Substitutions in a nanobody designed against an LXG domain-containing protein

The target is an LXG domain-containing protein from Eubacteriales, or possibly one domain of it: MIKKNLKEAIEAISKVTNLFYQNKTEEGYKELENTLIVLNNTTSAISDQAQNGDETIVDQVKLNEILMQAMKALEIGDTILFSDIFEYELKELFTEAINADIL

The starting nanobody, numbered sequentially like the target, is: QVQLQESGGGSVQAGGSLKLSCAASGRNIVLFAIGWFRQAPGQDREFVATISATRRTYYADSVKGRFTISRDNAKNTGYLQMNSLKPEDTAVYYCAASENGASDDESDYDYWGQGTQVTVSS

This is the structural model for those sequences.
């Protein structure tokens, strides 16, 4: 089930970053509300996997660091930096986890 | 999976200040909204303040200008700075966290602390 959550998160990331890259800033902020919900579901699933002693496929420390940097970019209104972090760090972290997990 | 623990409550005279802390464990709060609610004896629990993951803040009219909500994601902690306290601020204060964004509706919050007592005497 975590693989499904990761795929949904990747899709949500692409939606919001595409809006910001197109300079559709208001639409991007509106979409971000849904994106954060999807990411919360994903991080909950990752945390549950770790707490249950199951094999974890996402490094939670790295995940938290990426998320903190992205939200810091939003604090200063840098939607392009935010999108770069989401697209090239967060999305890649999830993609690598999916590809490494043949389970 | 998220545990919230309030601290910083106590007794103060009217006009005084207190700072409440909400320490989270289990998960990092970076994507959560953090809310504060309060309940006076014999009354329903009421909304005080909330801060979204993107640091947008909302306050009940009764505390606006006197209270400041904040968050420190690195310390996994939310805060409520309470200034110019009045006897009507006397209540048990609860920290809450939401995966669904900031809200003034307590039913939108997924995780709750046990509460900390604030008493403001005249």
């Amino acid at each position: 089930m975590i693989k499904k959550n990761l795929k949904e998160a990747i899709e949500a990331i692409s939606k919001v970053t595409n809006l910001f890259y197109q300079n559709k800033t208001e639409e991007g902020y509106k979409e971000l509300e849904n994106t954060l919900i999807v990411l919360n579901n994903t991080t909950s699933a990752i945390s549950d996997q770790a707490q249950n002693g199951d094999e974890t496929i996402v490094d939670q420390v790295k995940l938290n660091e990426i998320l903190m940097q992205a939200m810091k970019a939003l604090e200063i209104g840098d939607t392009i930096l935010f999108s770069d972090i989401f697209e090239y760090e967060l999305k890649e972290l999830f993609t690598e986890a999916i590809n490494a997990d043949i389970l | 999976q998220v545990q919230l623990q309030e601290s910083g409550g106590g007794s103060v005279q009217a006009g005084g200040s207190l700072k409440l802390s909400c320490a989270a464990s289990g998960r990092n709060i970076v994507l959560f909204a953090i809310g504060w609610f309060r309940q006076a004896p014999g009354q329903d629990r009421e909304f005080v303040a909330t801060i979204s993951a993107t640091r947008r803040t909302y306050y009940a009219d009764s505390v606006k200008g006197r209270f400041t909500i904040s968050r420190d994601n690195a310390k996994n902690t939310g805060y409520l700075q309470m200034n110019s306290l009045k006897p009507e601020d006397t209540a048990v204060y609860y920290c809450a966290a939401s995966e669904n964004g900031a809200s003034d509706d307590e039913s939108d919050y997924d995780y709750w602390g046990q509460g900390t007592q604030v008493t403001v005497s005249s």

All structures and effects described here are computed from models of the binding interface, not measured.

Step 1 combines L31F in CDR1 with E99L in CDR3, and predicted binding is greatly reduced. In the starting design, nanobody L31 packs against target L39, N40 and L67, nanobody E99 rests against N40, and both hydrogen-bond to N40 through their backbones. The variant has no reliable modelled pose, so its contacts cannot be read, and the starting design is retained.

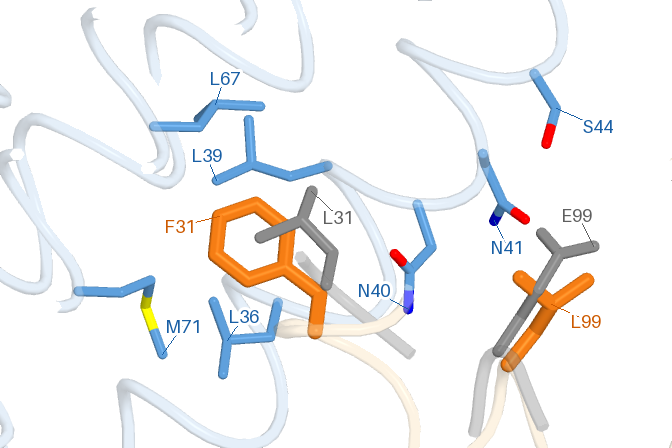
L31F and E99L near target L39, N40 and L67, with old side chains in gray, new ones in orange and target residues in blue. Only one of the repeated predictions is pictured each time, with dashes for its possible hydrogen bonds; the text goes by what most predictions agree on, which may be fewer bonds.

Step 2 makes L31F alone, which also sharply reduces predicted binding. The model again cannot place the nanobody with confidence, so E99L is not needed to explain the previous loss. Phenylalanine is hydrophobic like leucine, but its rigid ring may fit poorly between target L39, N40 and L67.

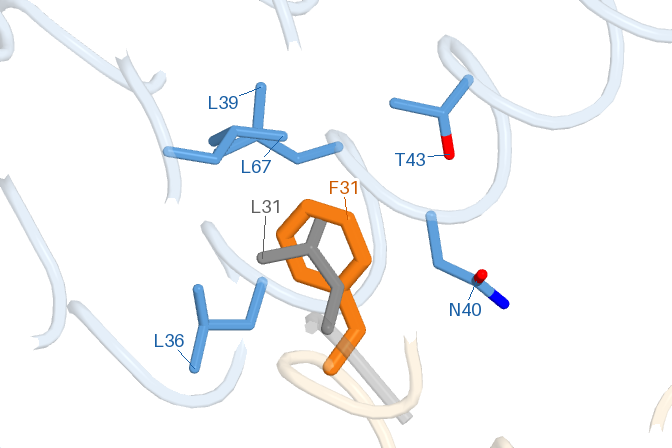
L31F with target L36, L39, N40, T43 and L67.

With L31G in step 3, predicted binding is heavily reduced. No dependable pose emerges. Glycine removes the side chain that lay against target L39 and L67 and makes the loop more flexible. Together with step 2, this suggests that the site needs a side chain of about leucine's size and shape.

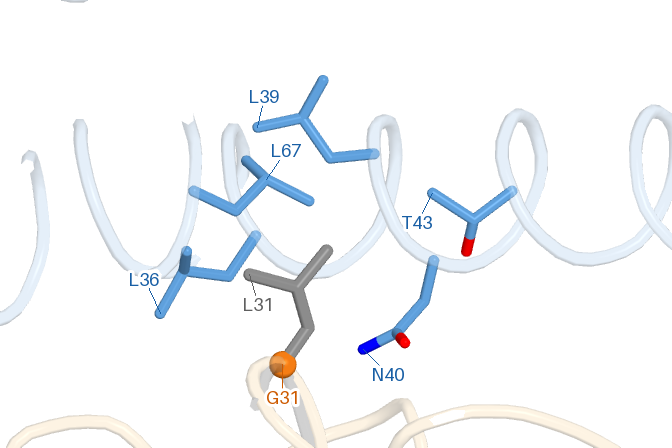
L31G overlaid on the earlier pose, with target L36, L39, N40, T43 and L67.

Step 4 pairs G26S in CDR1 with A53H in CDR2, and predicted binding is much reduced. Nanobody G26 only grazes target S47 and Q51, as A53 does target L36 and M71. Larger residues might crowd the surface or reshape the loops, but the variant's placement is uncertain and neither substitution can be singled out.

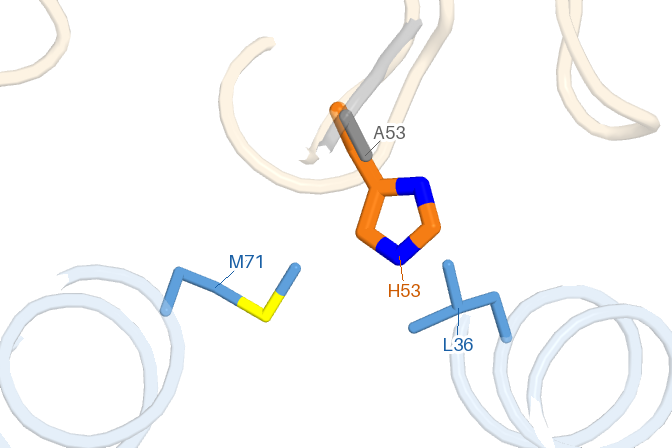
A53H overlaid on the earlier pose, with target L36 and M71.

R27G and L31N, both in CDR1, greatly reduce predicted binding in step 5. Nanobody R27 hydrogen-bonds to target T43 and the backbone of N40 and lies against S44 and S47, which glycine has no side chain to do. Asparagine at 31 brings a polar amide to a largely hydrophobic site. Either could contribute, and there is no trustworthy pose to examine.

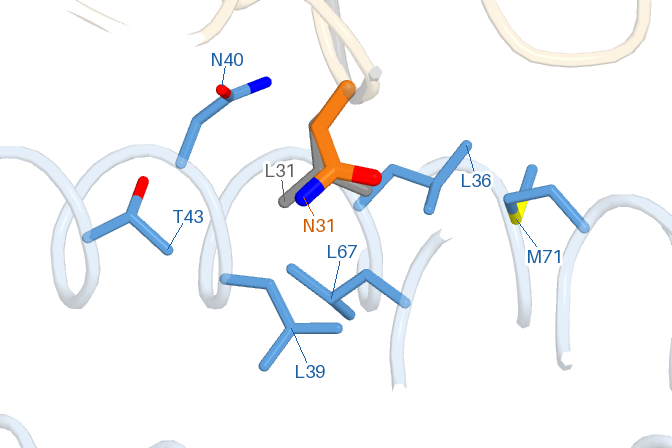
L31N overlaid on the earlier pose, with target L39, N40, L67 and their neighbours.

Step 6 introduces A53M in CDR2 and N100I in CDR3, and predicted binding is reduced. Methionine packs against target L36, which alanine only brushed, while isoleucine stays as marginal to target I37 as asparagine was. These contacts do not explain the loss, but they show that added hydrophobic contact need not help.

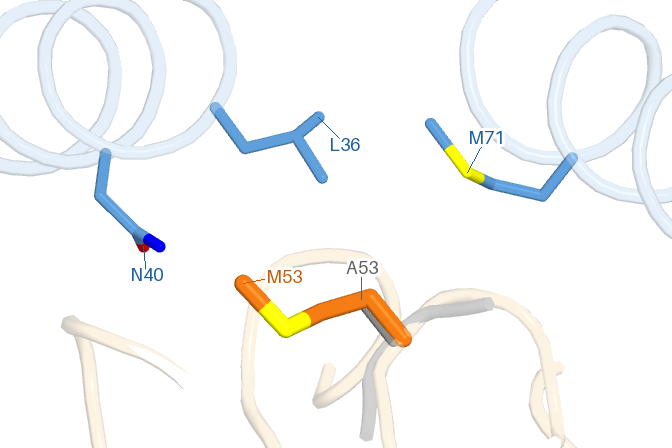
A53M with target L36, N40 and M71.

In step 7, N28K in CDR1 leaves predicted binding strongly reduced. Nanobody N28 has only glancing contact with target N64 and M68, yet the variant cannot be placed reliably. The asparagine may support the loop's shape, or a long, charged lysine may be hard to accommodate here.

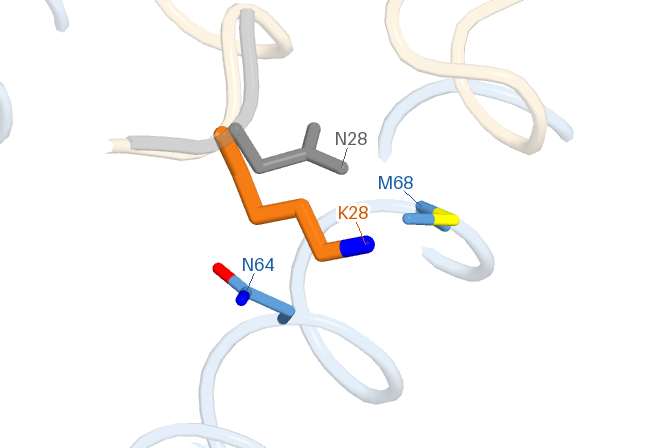
N28K overlaid on the earlier pose, with target N64 and M68.

Step 8 tests F32Q in CDR1, with predicted binding essentially unchanged. Both side chains sit at the fringe of target N40. Nearby, nanobody L31 gains contact with target M71, while V30 loses target L67, and R27 loses target S47 and its bond to the N40 backbone. The shifts may offset one another, and F32 is kept.

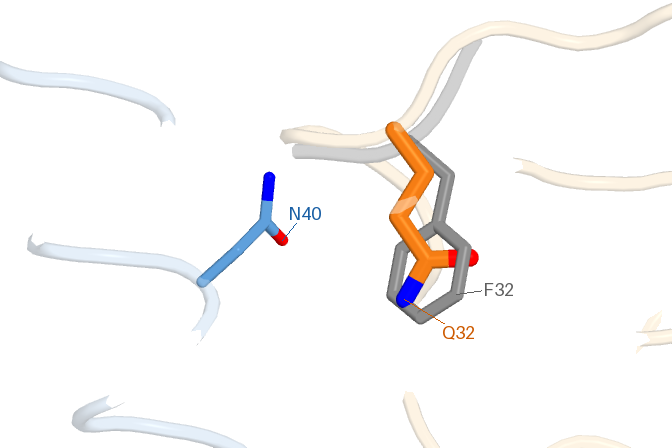
F32Q with target N40.

After E99N in step 9, predicted binding is about the same. Asparagine loses the glutamate's packing against target N40 but preserves the backbone hydrogen bond to it, suggesting that the main chain matters more here than the negative charge. The starting design is still the best design so far.

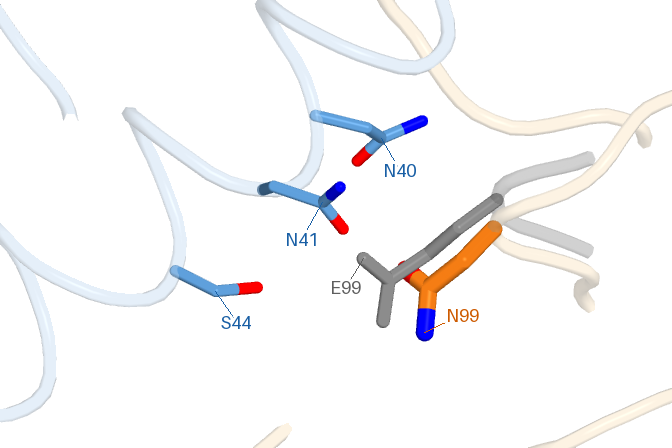
E99N with target N40, N41 and S44.

Step 10 combines V30L in CDR1 with S52R in CDR2, and predicted binding is improved. Leucine meets the same target residues as valine, L67, M68 and M71, and may fill this hydrophobic patch more fully. Arginine forms a salt bridge with target E33, where serine had no stable contact. Meanwhile, nanobody R27 loses target S47 and its bond to the N40 backbone. Either substitution could account for the gain, and both are carried forward.

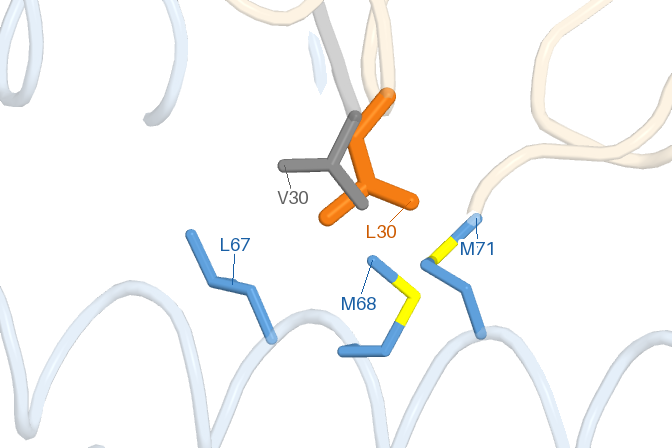
V30L with target L67, M68 and M71.

F32W in CDR1 and R55K in CDR2 follow in step 11, where predicted binding is greatly reduced. Tryptophan adds a hydrogen bond to target N40, and lysine keeps the arginine's packing and salt bridge with target E75. Nanobody R52 stops packing against target E33, but this hardly explains so large a drop. Neither substitution is kept.

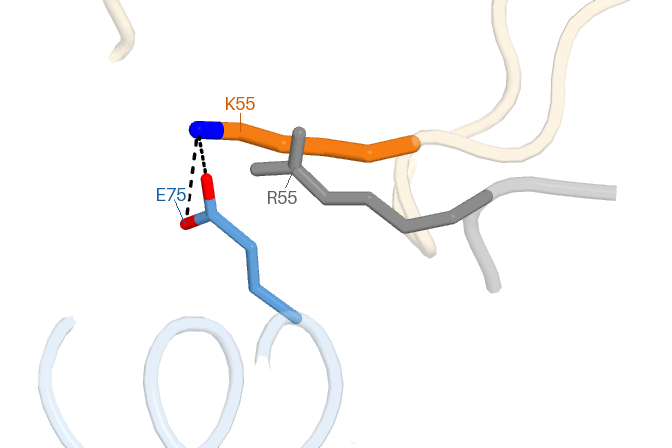
R55K with target E75.

Step 12 makes R52N and R55Y in CDR2, improving predicted binding. Asparagine gives up the salt bridge to target E33 and has no lasting contact of its own. Tyrosine gives up the salt bridge to target E75 but still packs against that residue. Exposed charge pairs often contribute little because they compete with water, and a broad ring may cover this surface better. The two effects are not separated, and this variant becomes the best design so far.

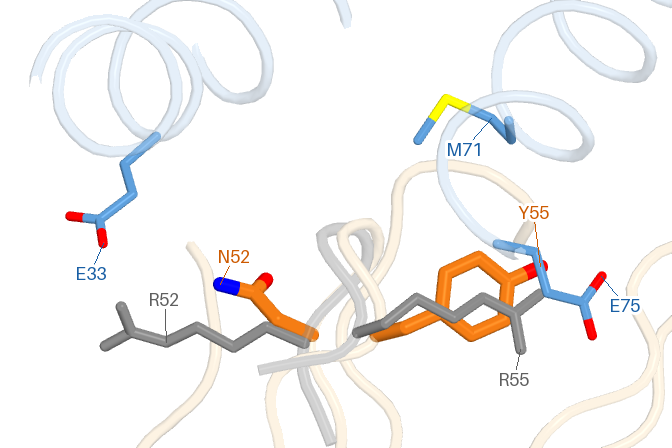
R55Y and R52N with target E33, M71 and E75.

Predicted binding is improved by T54S, a CDR2 substitution, in step 13. Threonine lies against target L32 and L74, whereas serine contacts target Y29. Its neighbours gain packing too, nanobody A53 against target L36 and Y55 against target L74. Removing a methyl group appears to let the loop settle more closely onto the helices. S54 is carried forward.

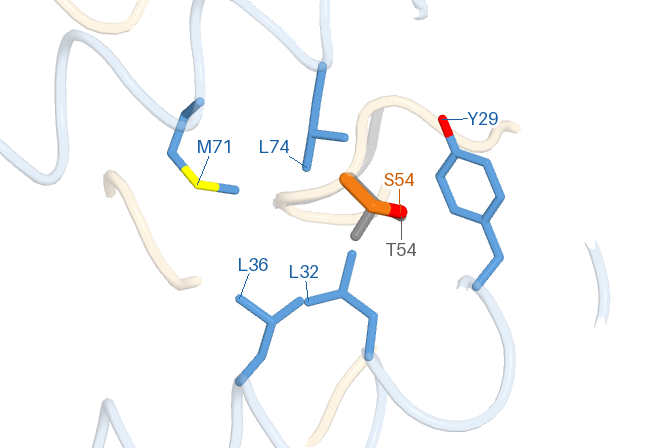
T54S with target Y29, L32, L36, M71 and L74.

Step 14 applies L31F and N52W to this design, and predicted binding is reduced. Phenylalanine extends the leucine's contacts with target L39 and N40 to L36, T43 and L67, but loses the backbone hydrogen bond to N40. Tryptophan packs against and hydrogen-bonds to target E33, which asparagine scarcely reached, and nanobody E99 gains a hydrogen bond to target N40. However, nanobody L30, F32 and A53 lose their packing against target M68, N40 and L36, respectively. The pair is dropped.

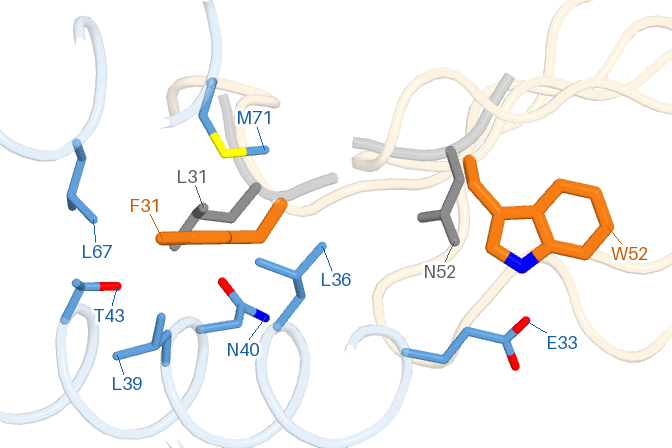
L31F and N52W with target E33, L36, L39, N40, T43, L67 and M71.

In step 15, N28S and L31P together reduce predicted binding severely. The model finds no convincing pose. Proline constrains the backbone and lacks an amide hydrogen, so it could disrupt the way nanobody residue 31 meets target N40. Replacing N28, which lies only lightly against target N64, may also contribute.

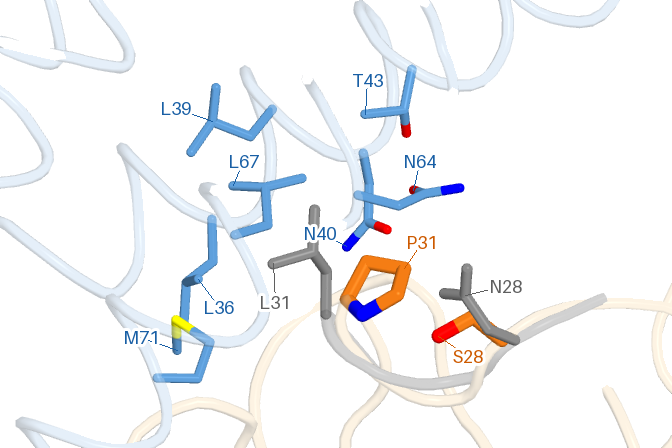
L31P and N28S overlaid on the earlier pose, with target L39, N40, N64 and their neighbours.

Step 16 makes L31F alone in the best design so far, and predicted binding is reduced. The ring makes the same contacts as in step 14, and the backbone bond to target N40 is again missing. Nanobody R27 and E99 gain hydrogen bonds to N40, but L30, F32 and A53 lose the same packing as before. Those losses therefore do not require N52W, and the larger ring probably displaces its neighbours. L31 stays.

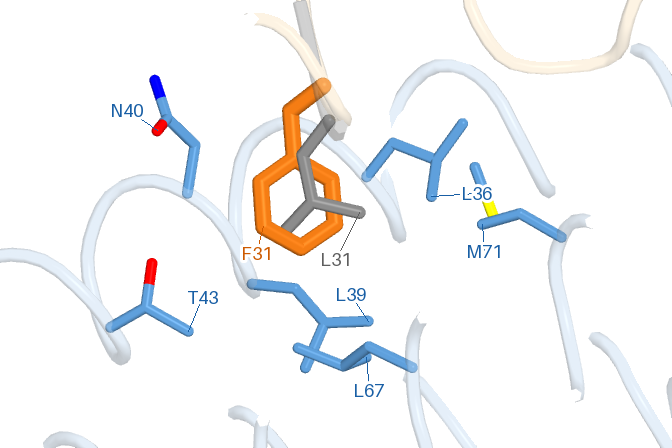
L31F with target L36, L39, N40, T43, L67 and M71.

With Y55R and R56F in CDR2, step 17 shows greatly reduced predicted binding. Arginine at 55 touches target E75 but not L74, which tyrosine also covered. Nanobody R56 forms a salt bridge with target E26 and packs against target Y29, whereas phenylalanine holds no consistent contact. Both positions lose interactions, and the pair is not adopted.

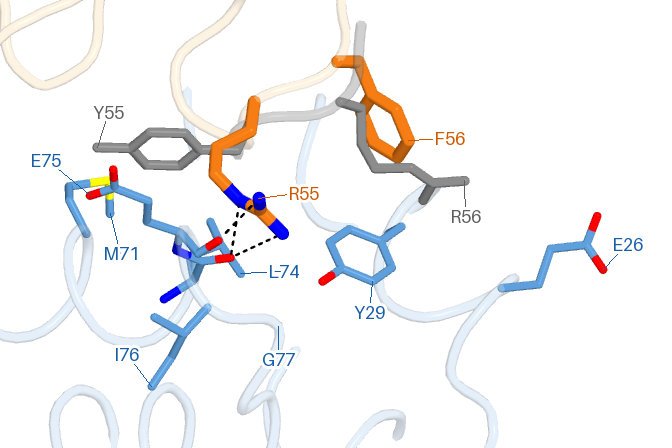
Y55R and R56F with target E26, Y29, L74, E75 and their neighbours.

Step 18 makes Y55R alone, and predicted binding is reduced by a wide margin. Arginine regains the salt bridge with target E75 but lacks the tyrosine's packing against target L74. Covering that hydrophobic residue appears to be worth more than pairing the charges. Because this substitution suffices for a large loss, step 17 does not establish what R56F costs.

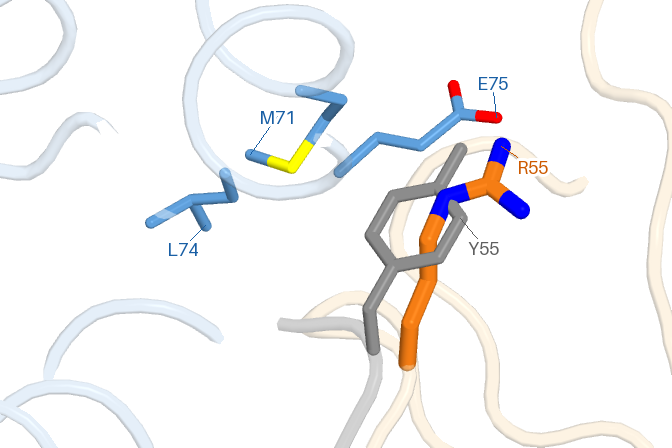
Y55R with target M71, L74 and E75.

The best design overall comes from step 13 and differs from the start by V30L, S52N, T54S and R55Y. Its modelled interface is confident, and its predicted binding is greatly improved over the starting design.

Its sequence is: QVQLQESGGGSVQAGGSLKLSCAASGRNILLFAIGWFRQAPGQDREFVATINASYRTYYADSVKGRFTISRDNAKNTGYLQMNSLKPEDTAVYYCAASENGASDDESDYDYWGQGTQVTVSS

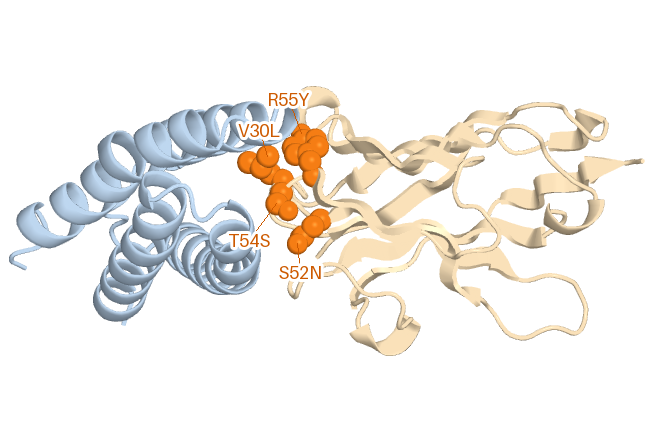
The final complex, with the target in pale blue, the nanobody in pale orange and side chains that differ from the start as orange spheres.

The predictions favor a binder that fits closely onto the target's helices through CDR1 and CDR2. In CDR1, they favor leucine at 30 against target L67, M68 and M71, although its benefit is not isolated, and leucine at 31 against target L39 and N40. Target N40 is central, taking hydrogen bonds from the backbones of nanobody L31 and E99 and packing against F32. In CDR2, they favor small residues, A53 at target L36 and S54 at target Y29, followed by an aromatic Y55 across target L74 and E75. The final model also has nanobody R56 pairing with target E26 and lying against Y29, R27 hydrogen-bonding to target S44, and framework N73 against target M68, though none of these is tested alone.

The predictions disfavor phenylalanine or glycine at nanobody position 31, lysine at 28 and a return to arginine at 55, while the starting design tolerates glutamine at 32 or asparagine at 99. Salt bridges to target E33 and E75 appear dispensable, and extra bulk is best avoided where it wins contacts at the expense of neighbouring residues.